Scientist: This site mixes acidic and basic side chains with exposed hydrophobic ones, so a binder must cover the greasy spots without leaving buried charges unpaired. The target is a bacterial winged helix-turn-helix transcriptional regulator, and the binder is an antibody Fv.

Target: MKVKDNCWCNKQASEEILELESFLKIIADKNRLRIVCFLDKKGETCVCDIFKNLELSQNLTSHHLKKLRDAFLLDERKEGVFVFYSINRREFKKQEDLLRKIILNKK

Starting design: VH: QVQLQESGAEVMKPGASVKISCKATGYTFTSNYIEWVKQRPGHGLEWIGEISPDNGKAYYNEKFKGKATFTADTSSNTAYMQLSSLTSEDSAVYYCARAYSLIDYWGQGTTLTVSS VL: DIELTQSPATLSVTPGDSVSLSCRASQSVDYNLHWYQQKSHESPRLLIKYAFLQSSGIPSRFSGSGSGTDFTLSINSVETEDFGMYFCQQGFSAPRTFGGGTKLEIK

The two are predicted to dock like this:
Amino acid sequence: MKVKDNCWCNKQASEEILELESFLKIIADKNRLRIVCFLDKKGETCVCDIFKNLELSQNLTSHHLKKLRDAFLLDERKEGVFVFYSINRREFKKQEDLLRKIILNKK
Amino acid sequence: QVQLQESGAEVMKPGASVKISCKATGYTFTSNYIEWVKQRPGHGLEWIGEISPDNGKAYYNEKFKGKATFTADTSSNTAYMQLSSLTSEDSAVYYCARAYSLIDYWGQGTTLTVSS
Amino acid sequence: DIELTQSPATLSVTPGDSVSLSCRASQSVDYNLHWYQQKSHESPRLLIKYAFLQSSGIPSRFSGSGSGTDFTLSINSVETEDFGMYFCQQGFSAPRTFGGGTKLEIK
């Protein structure tokens, strides 16, 4: 029950907590997690292959991809009529480092 | 000591292209985004987009796709924005700025005047 | 795009007055709302990050509050150096957007 004095976790709103909260809210969706996992394993993939492999409707897939893209979590590349997505690894690494800093007491 | 030094003012004719530079000092260039922002009187501030200098990947505001192109040179710690097919609507002050998670340092601005 | 509406457009005050500037988002941006000051013929300067965290070197008379869609920048006892433009900016969803600004001017 004891709370450490001067722990940065005791601050009502550290920049790190606010940043991580925003990321976790975006990721906290089964289908968005499935998309992220798929792209992490498969690499850059076109939208058509994403919804086919995950057995999601095109509309639902596009909805989730837009939320991820608008949150800067995906890189987008257009080639003709095709749109490709890949993980923004810099952004995910930043969020991983924040999580480790807050919970695992690592830098 | 973070500094972003932009290239000097430009006067251009319609239809031309211009390249604005942004030289970064005082921090690790490749660990931060470079943001580009347009400011016109009466139109406020408009985000043009950003580039990650470490891999050259850019995110453009849809409004500026086809107008703006970003590049970065890690050997000189300099980012560039090229504006193509200039019109009078492109007359503005253009800022580069640094961002890790949010925009925290701004260049001094580059005034572009496009006159017919 | 998330639209940010700032009010009032112009605020005329005497040095020593305390003022509040409003920024309203068209949809929730959580705490991802930042405030910038732009004095005449200068580039913007970051004042408040994540709705209420003061940037380094910013006088304590500047404070921020709010979350979601309604945000306030407060200036306690305005000084002559504070006159200029104030912009809010959201980084929650691409494209990043700015408010139209509030001009703080001498009465």

Colleague: All structures and binding outcomes here are computational estimates, and none has been measured. Numbering is sequential along each chain, not by an antibody scheme. Binder residues carry VH or VL, and the others belong to the target.

Scientist: Framework residue VL K49 lies against the target's E15 and forms a salt bridge with it. Would VL K49R be a step backward?

Colleague: Yes, predicted binding worsens sharply. No reliable pose emerges, so I can only infer that arginine's broader tip fits poorly despite keeping the charge.

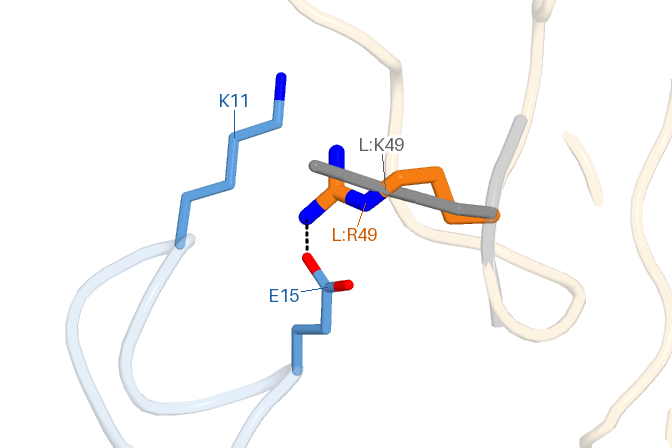
VL K49R near target K11 and E15, with the old side chain gray, the new one orange and target residues blue. Only one of the repeated predictions is pictured each time, with dashes for its possible hydrogen bonds; the discussion ignores those that don't recur across predictions.

Scientist: VL A94 in CDR-L3 touches D70 and F72, and shares a backbone-to-backbone hydrogen bond with D70. Does VL A94G bring stronger binding than the starting design?

Colleague: No, binding is predicted to weaken greatly. The complex becomes uncertain, perhaps because glycine removes a packing methyl group and loosens the loop.

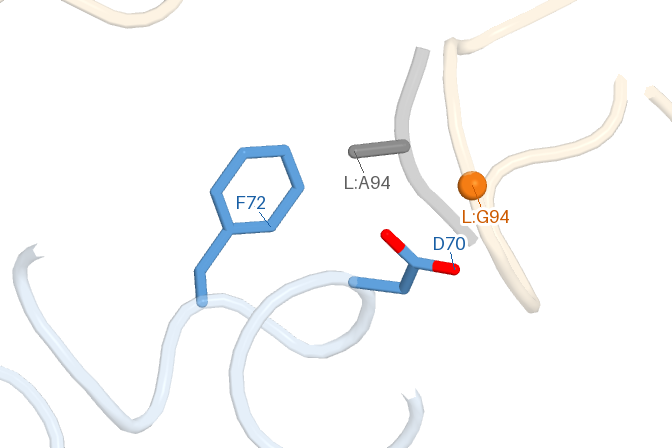
VL A94G with target D70 and F72.

Scientist: Its neighbour VL S93 only grazes D70 and F72. Does VL S93A weaken the interaction?

Colleague: Yes, the modelled interaction weakens, with no dependable pose. Such faint contacts don't explain the loss, though the hydroxyl might support the loop's shape.

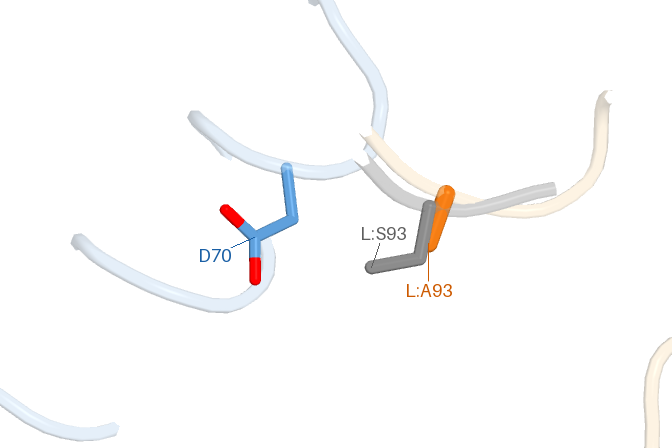
VL S93A with target D70.

Scientist: VH D54 in CDR-H2 forms a salt bridge with R90. What happens with VH D54Q?

Colleague: Predicted binding deteriorates badly, and the binder can't be placed with confidence. Glutamine is longer and neutral, so it probably cannot replace the charge pairing.

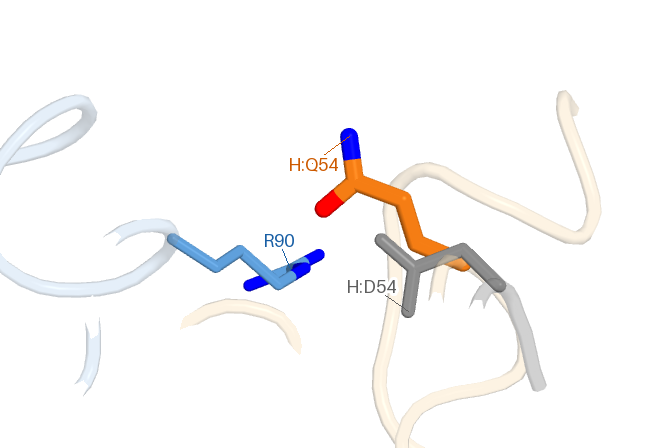
VH D54Q with target R90.

Scientist: Still in the starting design, VL N32 in CDR-L1 has no lasting target contact. Is binding increased, decreased or unchanged by VL N32K?

Colleague: Increased, in the prediction, making this the best design so far. The lysine forms a salt bridge with E19 and rests against S22, apparently spanning a gap to the target helix that asparagine cannot.

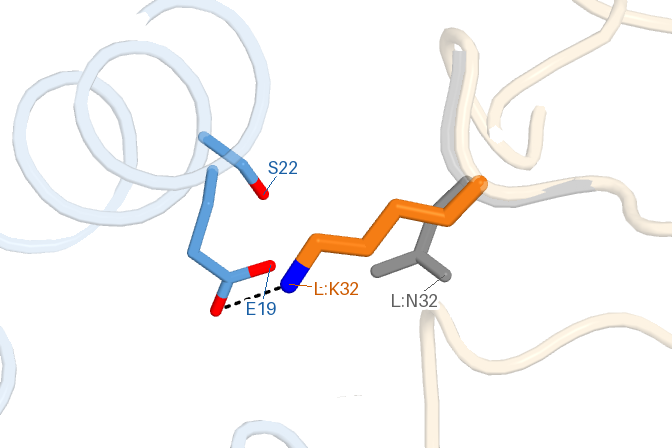
VL N32K with target E19 and S22.

Scientist: With that lysine kept, would VL K49H, replacing the salt-bridge partner of E15, be a step backward?

Colleague: Yes, computed binding worsens. Histidine touches and hydrogen-bonds to E15, but the salt bridge goes, and new contacts with E19 from VH S101 and VL Y50 don't compensate. Since histidine is mostly neutral and arginine also loses, both lysine's charge and its shape seem to matter.

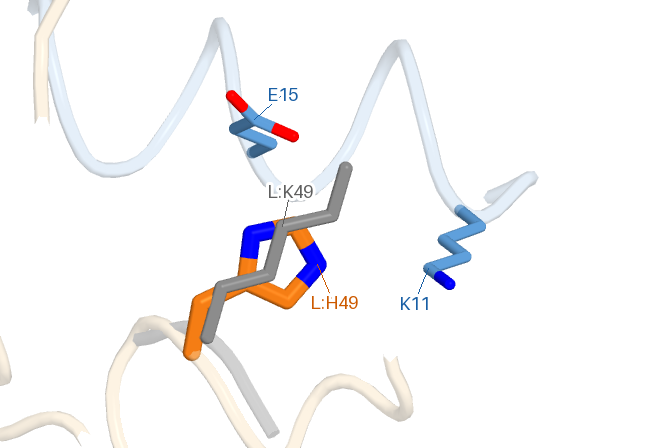
VL K49H with target K11 and E15.

Scientist: VL D30 in CDR-L1 makes a salt bridge to K25. Does VL D30E bring stronger binding than the best design so far?

Colleague: No, expected binding is about equal, so aspartate stays. Glutamate merely brushes S22 and K25. Other gains may offset the lost bridge: VL K32 hydrogen-bonds to S22, while VH S101 and VL Y50 settle against E19.

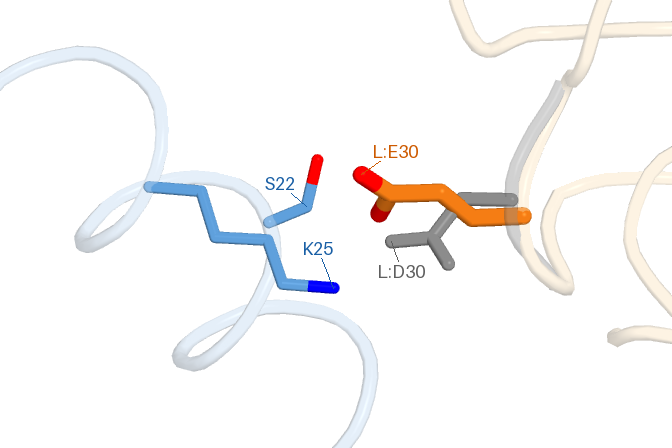
VL D30E with target S22 and K25.

Scientist: VL K32 pairs with E19 and touches S22. Does VL K32Q weaken the interaction?

Colleague: Yes, it is predicted to. Glutamine hydrogen-bonds to both E19 and S22, which suggests that reaching them is not enough and the positive charge gives lysine its advantage.

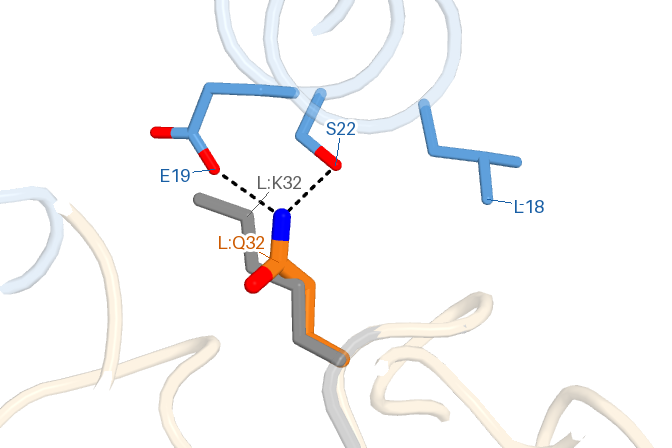
VL K32Q with target L18, E19 and S22.

Scientist: VL A94 still touches D70 and F72 and bonds to the D70 backbone. What happens with VL A94G now that VL K32 is present?

Colleague: Modelled binding deteriorates again. In this trial the backbone hydrogen bond survives while the packing against both residues disappears, pointing to the methyl group as the useful feature.

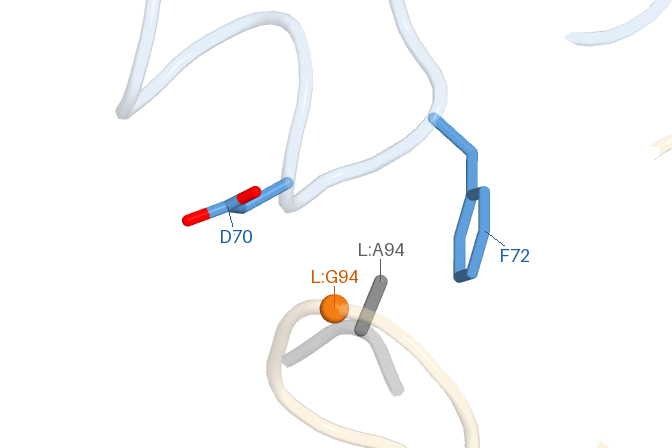
VL A94G with target D70 and F72.

Scientist: VL R96 in CDR-L3 lies against F72. How would you classify the effect of VL R96F?

Colleague: Predicted binding is decreased. Phenylalanine still meets F72, VH Y33 joins it there, and VH Y59 gains hydrogen bonds to D75 and N88. However, VL A94 loses its packing against D70. The ring may displace the loop, though the contacts don't clearly explain the result.

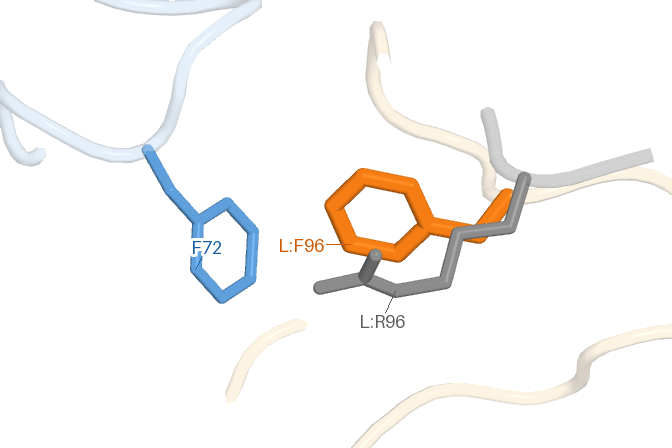
VL R96F with target F72.

Scientist: VH Y59 in CDR-H2 rests against R69 and F72. Would VH Y59K be a step backward?

Colleague: No, it is a predicted step forward, and joins VL N32K in the best design so far. Lysine gives up R69 but keeps F72, adding a hydrogen bond to the L74 backbone and a salt bridge to D75. Its hydrocarbon stem plausibly does the packing while its charged tip satisfies the strand.

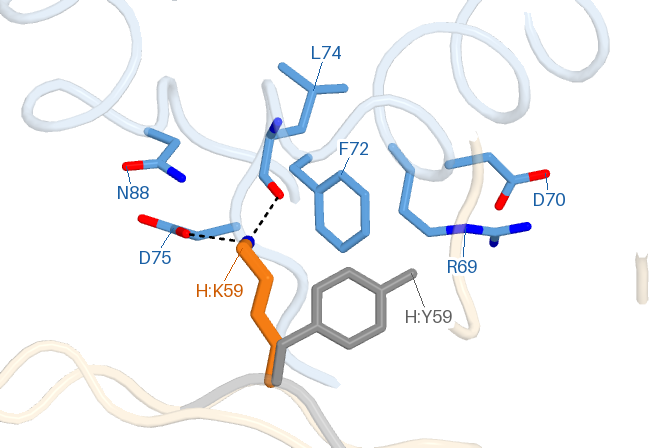
VH Y59K with target R69, F72, L74 and D75.

Scientist: VH S52, also in CDR-H2, hydrogen-bonds to R90. Does VH S52L strengthen binding?

Colleague: No, computed binding roughly matches the best design so far, and serine stays. Leucine leans on R90, and VH Y100 loses its backbone hydrogen bond to K94. The added packing may just balance the lost polar contacts.

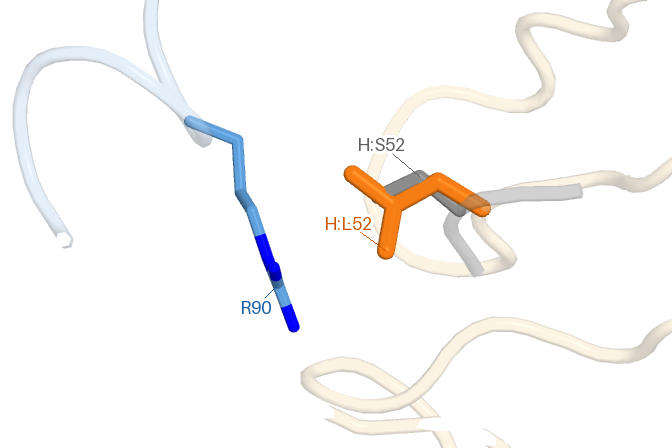
VH S52L with target R90.

Scientist: VL Y50 in CDR-L2 covers E15 and L18 and hydrogen-bonds to E19. Does VL Y50F weaken the interaction?

Colleague: No, the modelled interaction tightens, and the substitution is carried forward. The ring now covers E15, L18 and E19. VL L53 gains packing against L18 and VH S52 against R90, although hydrogen bonds from the VH S31 backbone to R90 and from VH S101 to K94 disappear. With VL K32 already pairing with E19, the hydroxyl may be dispensable, and its removal may let the ring sit better.

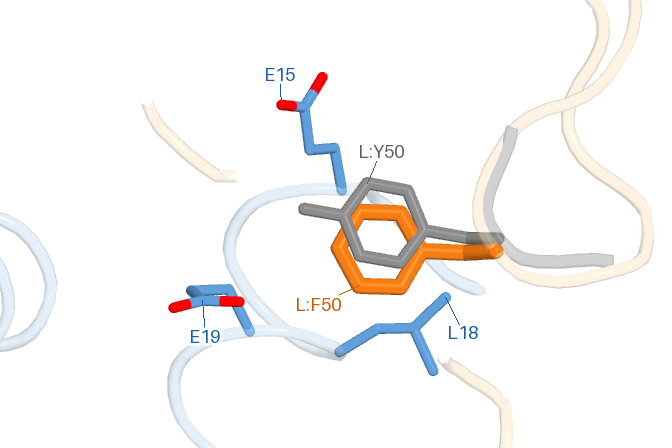
VL Y50F with target E15, L18 and E19.

Scientist: VH S101 in CDR-H3 now touches E19. What happens with VH S101P?

Colleague: Binding is expected to deteriorate severely. Proline still touches E19, and VH K57 gains a salt bridge to D75. But packing is lost between VH S52 and R90, VH K59 and F72, and VL F50 and E19. Such scattered losses suggest that proline's constrained backbone shifts how the whole Fv sits.

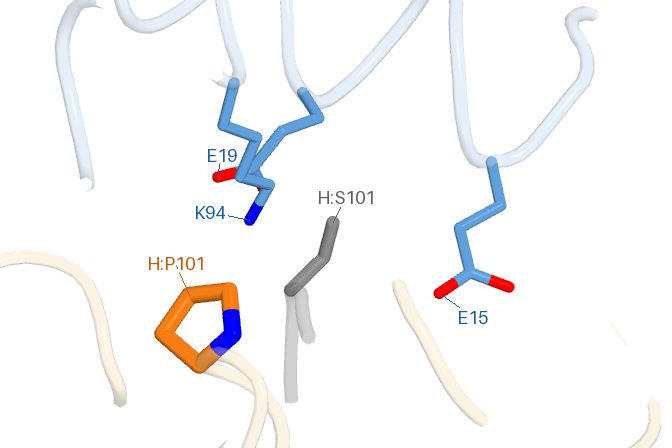
VH S101P with target E15, E19 and K94.

Scientist: VH I34 in CDR-H1 makes no persistent target contact. Is binding increased, decreased or unchanged by VH I34M?

Colleague: Essentially unchanged in the prediction, so isoleucine stays. Methionine makes no stable contact either, probably because this position faces into the antibody.

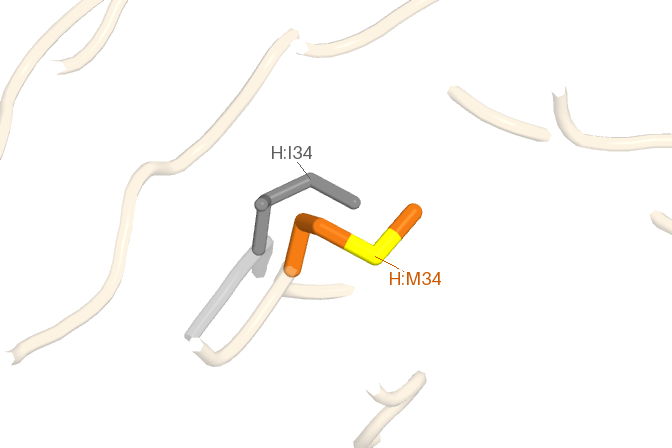
VH I34M, with no target residue close enough to be drawn.

Scientist: Next door, VH Y33 lies against R90 and hydrogen-bonds to the backbone and side chain of E91. Would VH Y33T be a step backward?

Colleague: Yes, predicted binding worsens. Threonine hardly reaches R90 and loses E91. R90 also loses its hydrogen bond to the VH T30 backbone, its packing with VH S52 and its salt bridge to VH D54, although VH K57 gains a bridge to D75. The tyrosine ring likely holds R90 in place for its other partners.

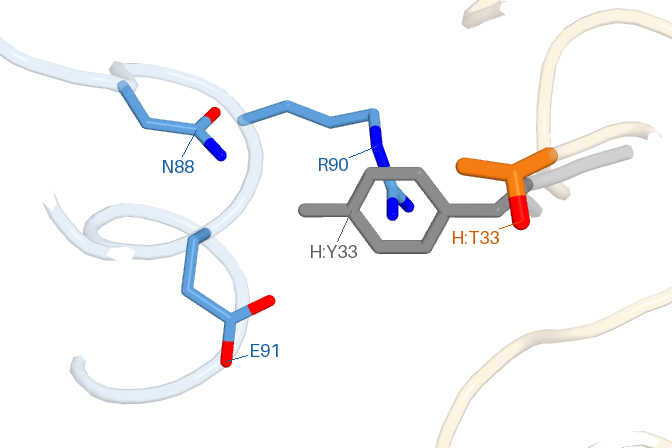
VH Y33T with target N88, R90 and E91.

Scientist: Which design is best overall?

Colleague: The one carrying VL N32K, VH Y59K and VL Y50F. It is predicted to bind far better than the start, with a confidently modelled interface.

Its sequence is: VH: QVQLQESGAEVMKPGASVKISCKATGYTFTSNYIEWVKQRPGHGLEWIGEISPDNGKAKYNEKFKGKATFTADTSSNTAYMQLSSLTSEDSAVYYCARAYSLIDYWGQGTTLTVSS VL: DIELTQSPATLSVTPGDSVSLSCRASQSVDYKLHWYQQKSHESPRLLIKFAFLQSSGIPSRFSGSGSGTDFTLSINSVETEDFGMYFCQQGFSAPRTFGGGTKLEIK

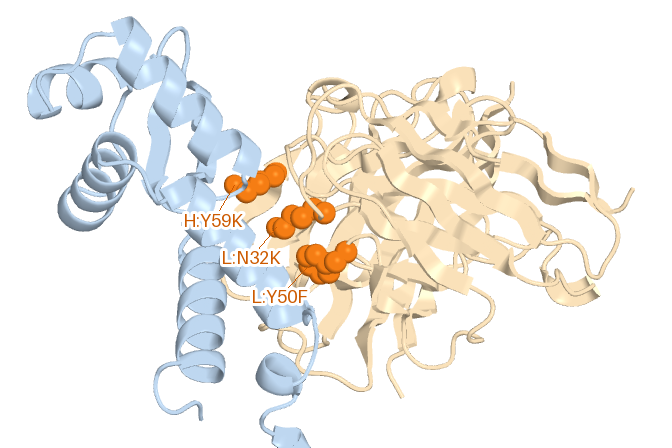
The whole final complex, with the target pale blue, the binder pale orange and side chains that differ from the start as orange spheres.

Scientist: So what does this target want from a binder?

Colleague: The predictions favor lysines facing its acidic residues: VL K49 at E15, VL K32 at E19 and VH K59 at D75. They favor hydrophobic cover over L18 from VL F50, supported by VL F52 and VL L53. At D70 and F72, they prefer the small methyl group of VL A94, with VL S93 and VL R96 retained. Around R90, they favor the negative charge of VH D54 and the aromatic ring of VH Y33.

They argue against neutral replacements at VL K32, VL K49 or VH D54, and even against arginine at VL K49. They also disfavor glycine at VL A94, phenylalanine at VL R96, proline at VH S101 and shrinking VH Y33 to threonine.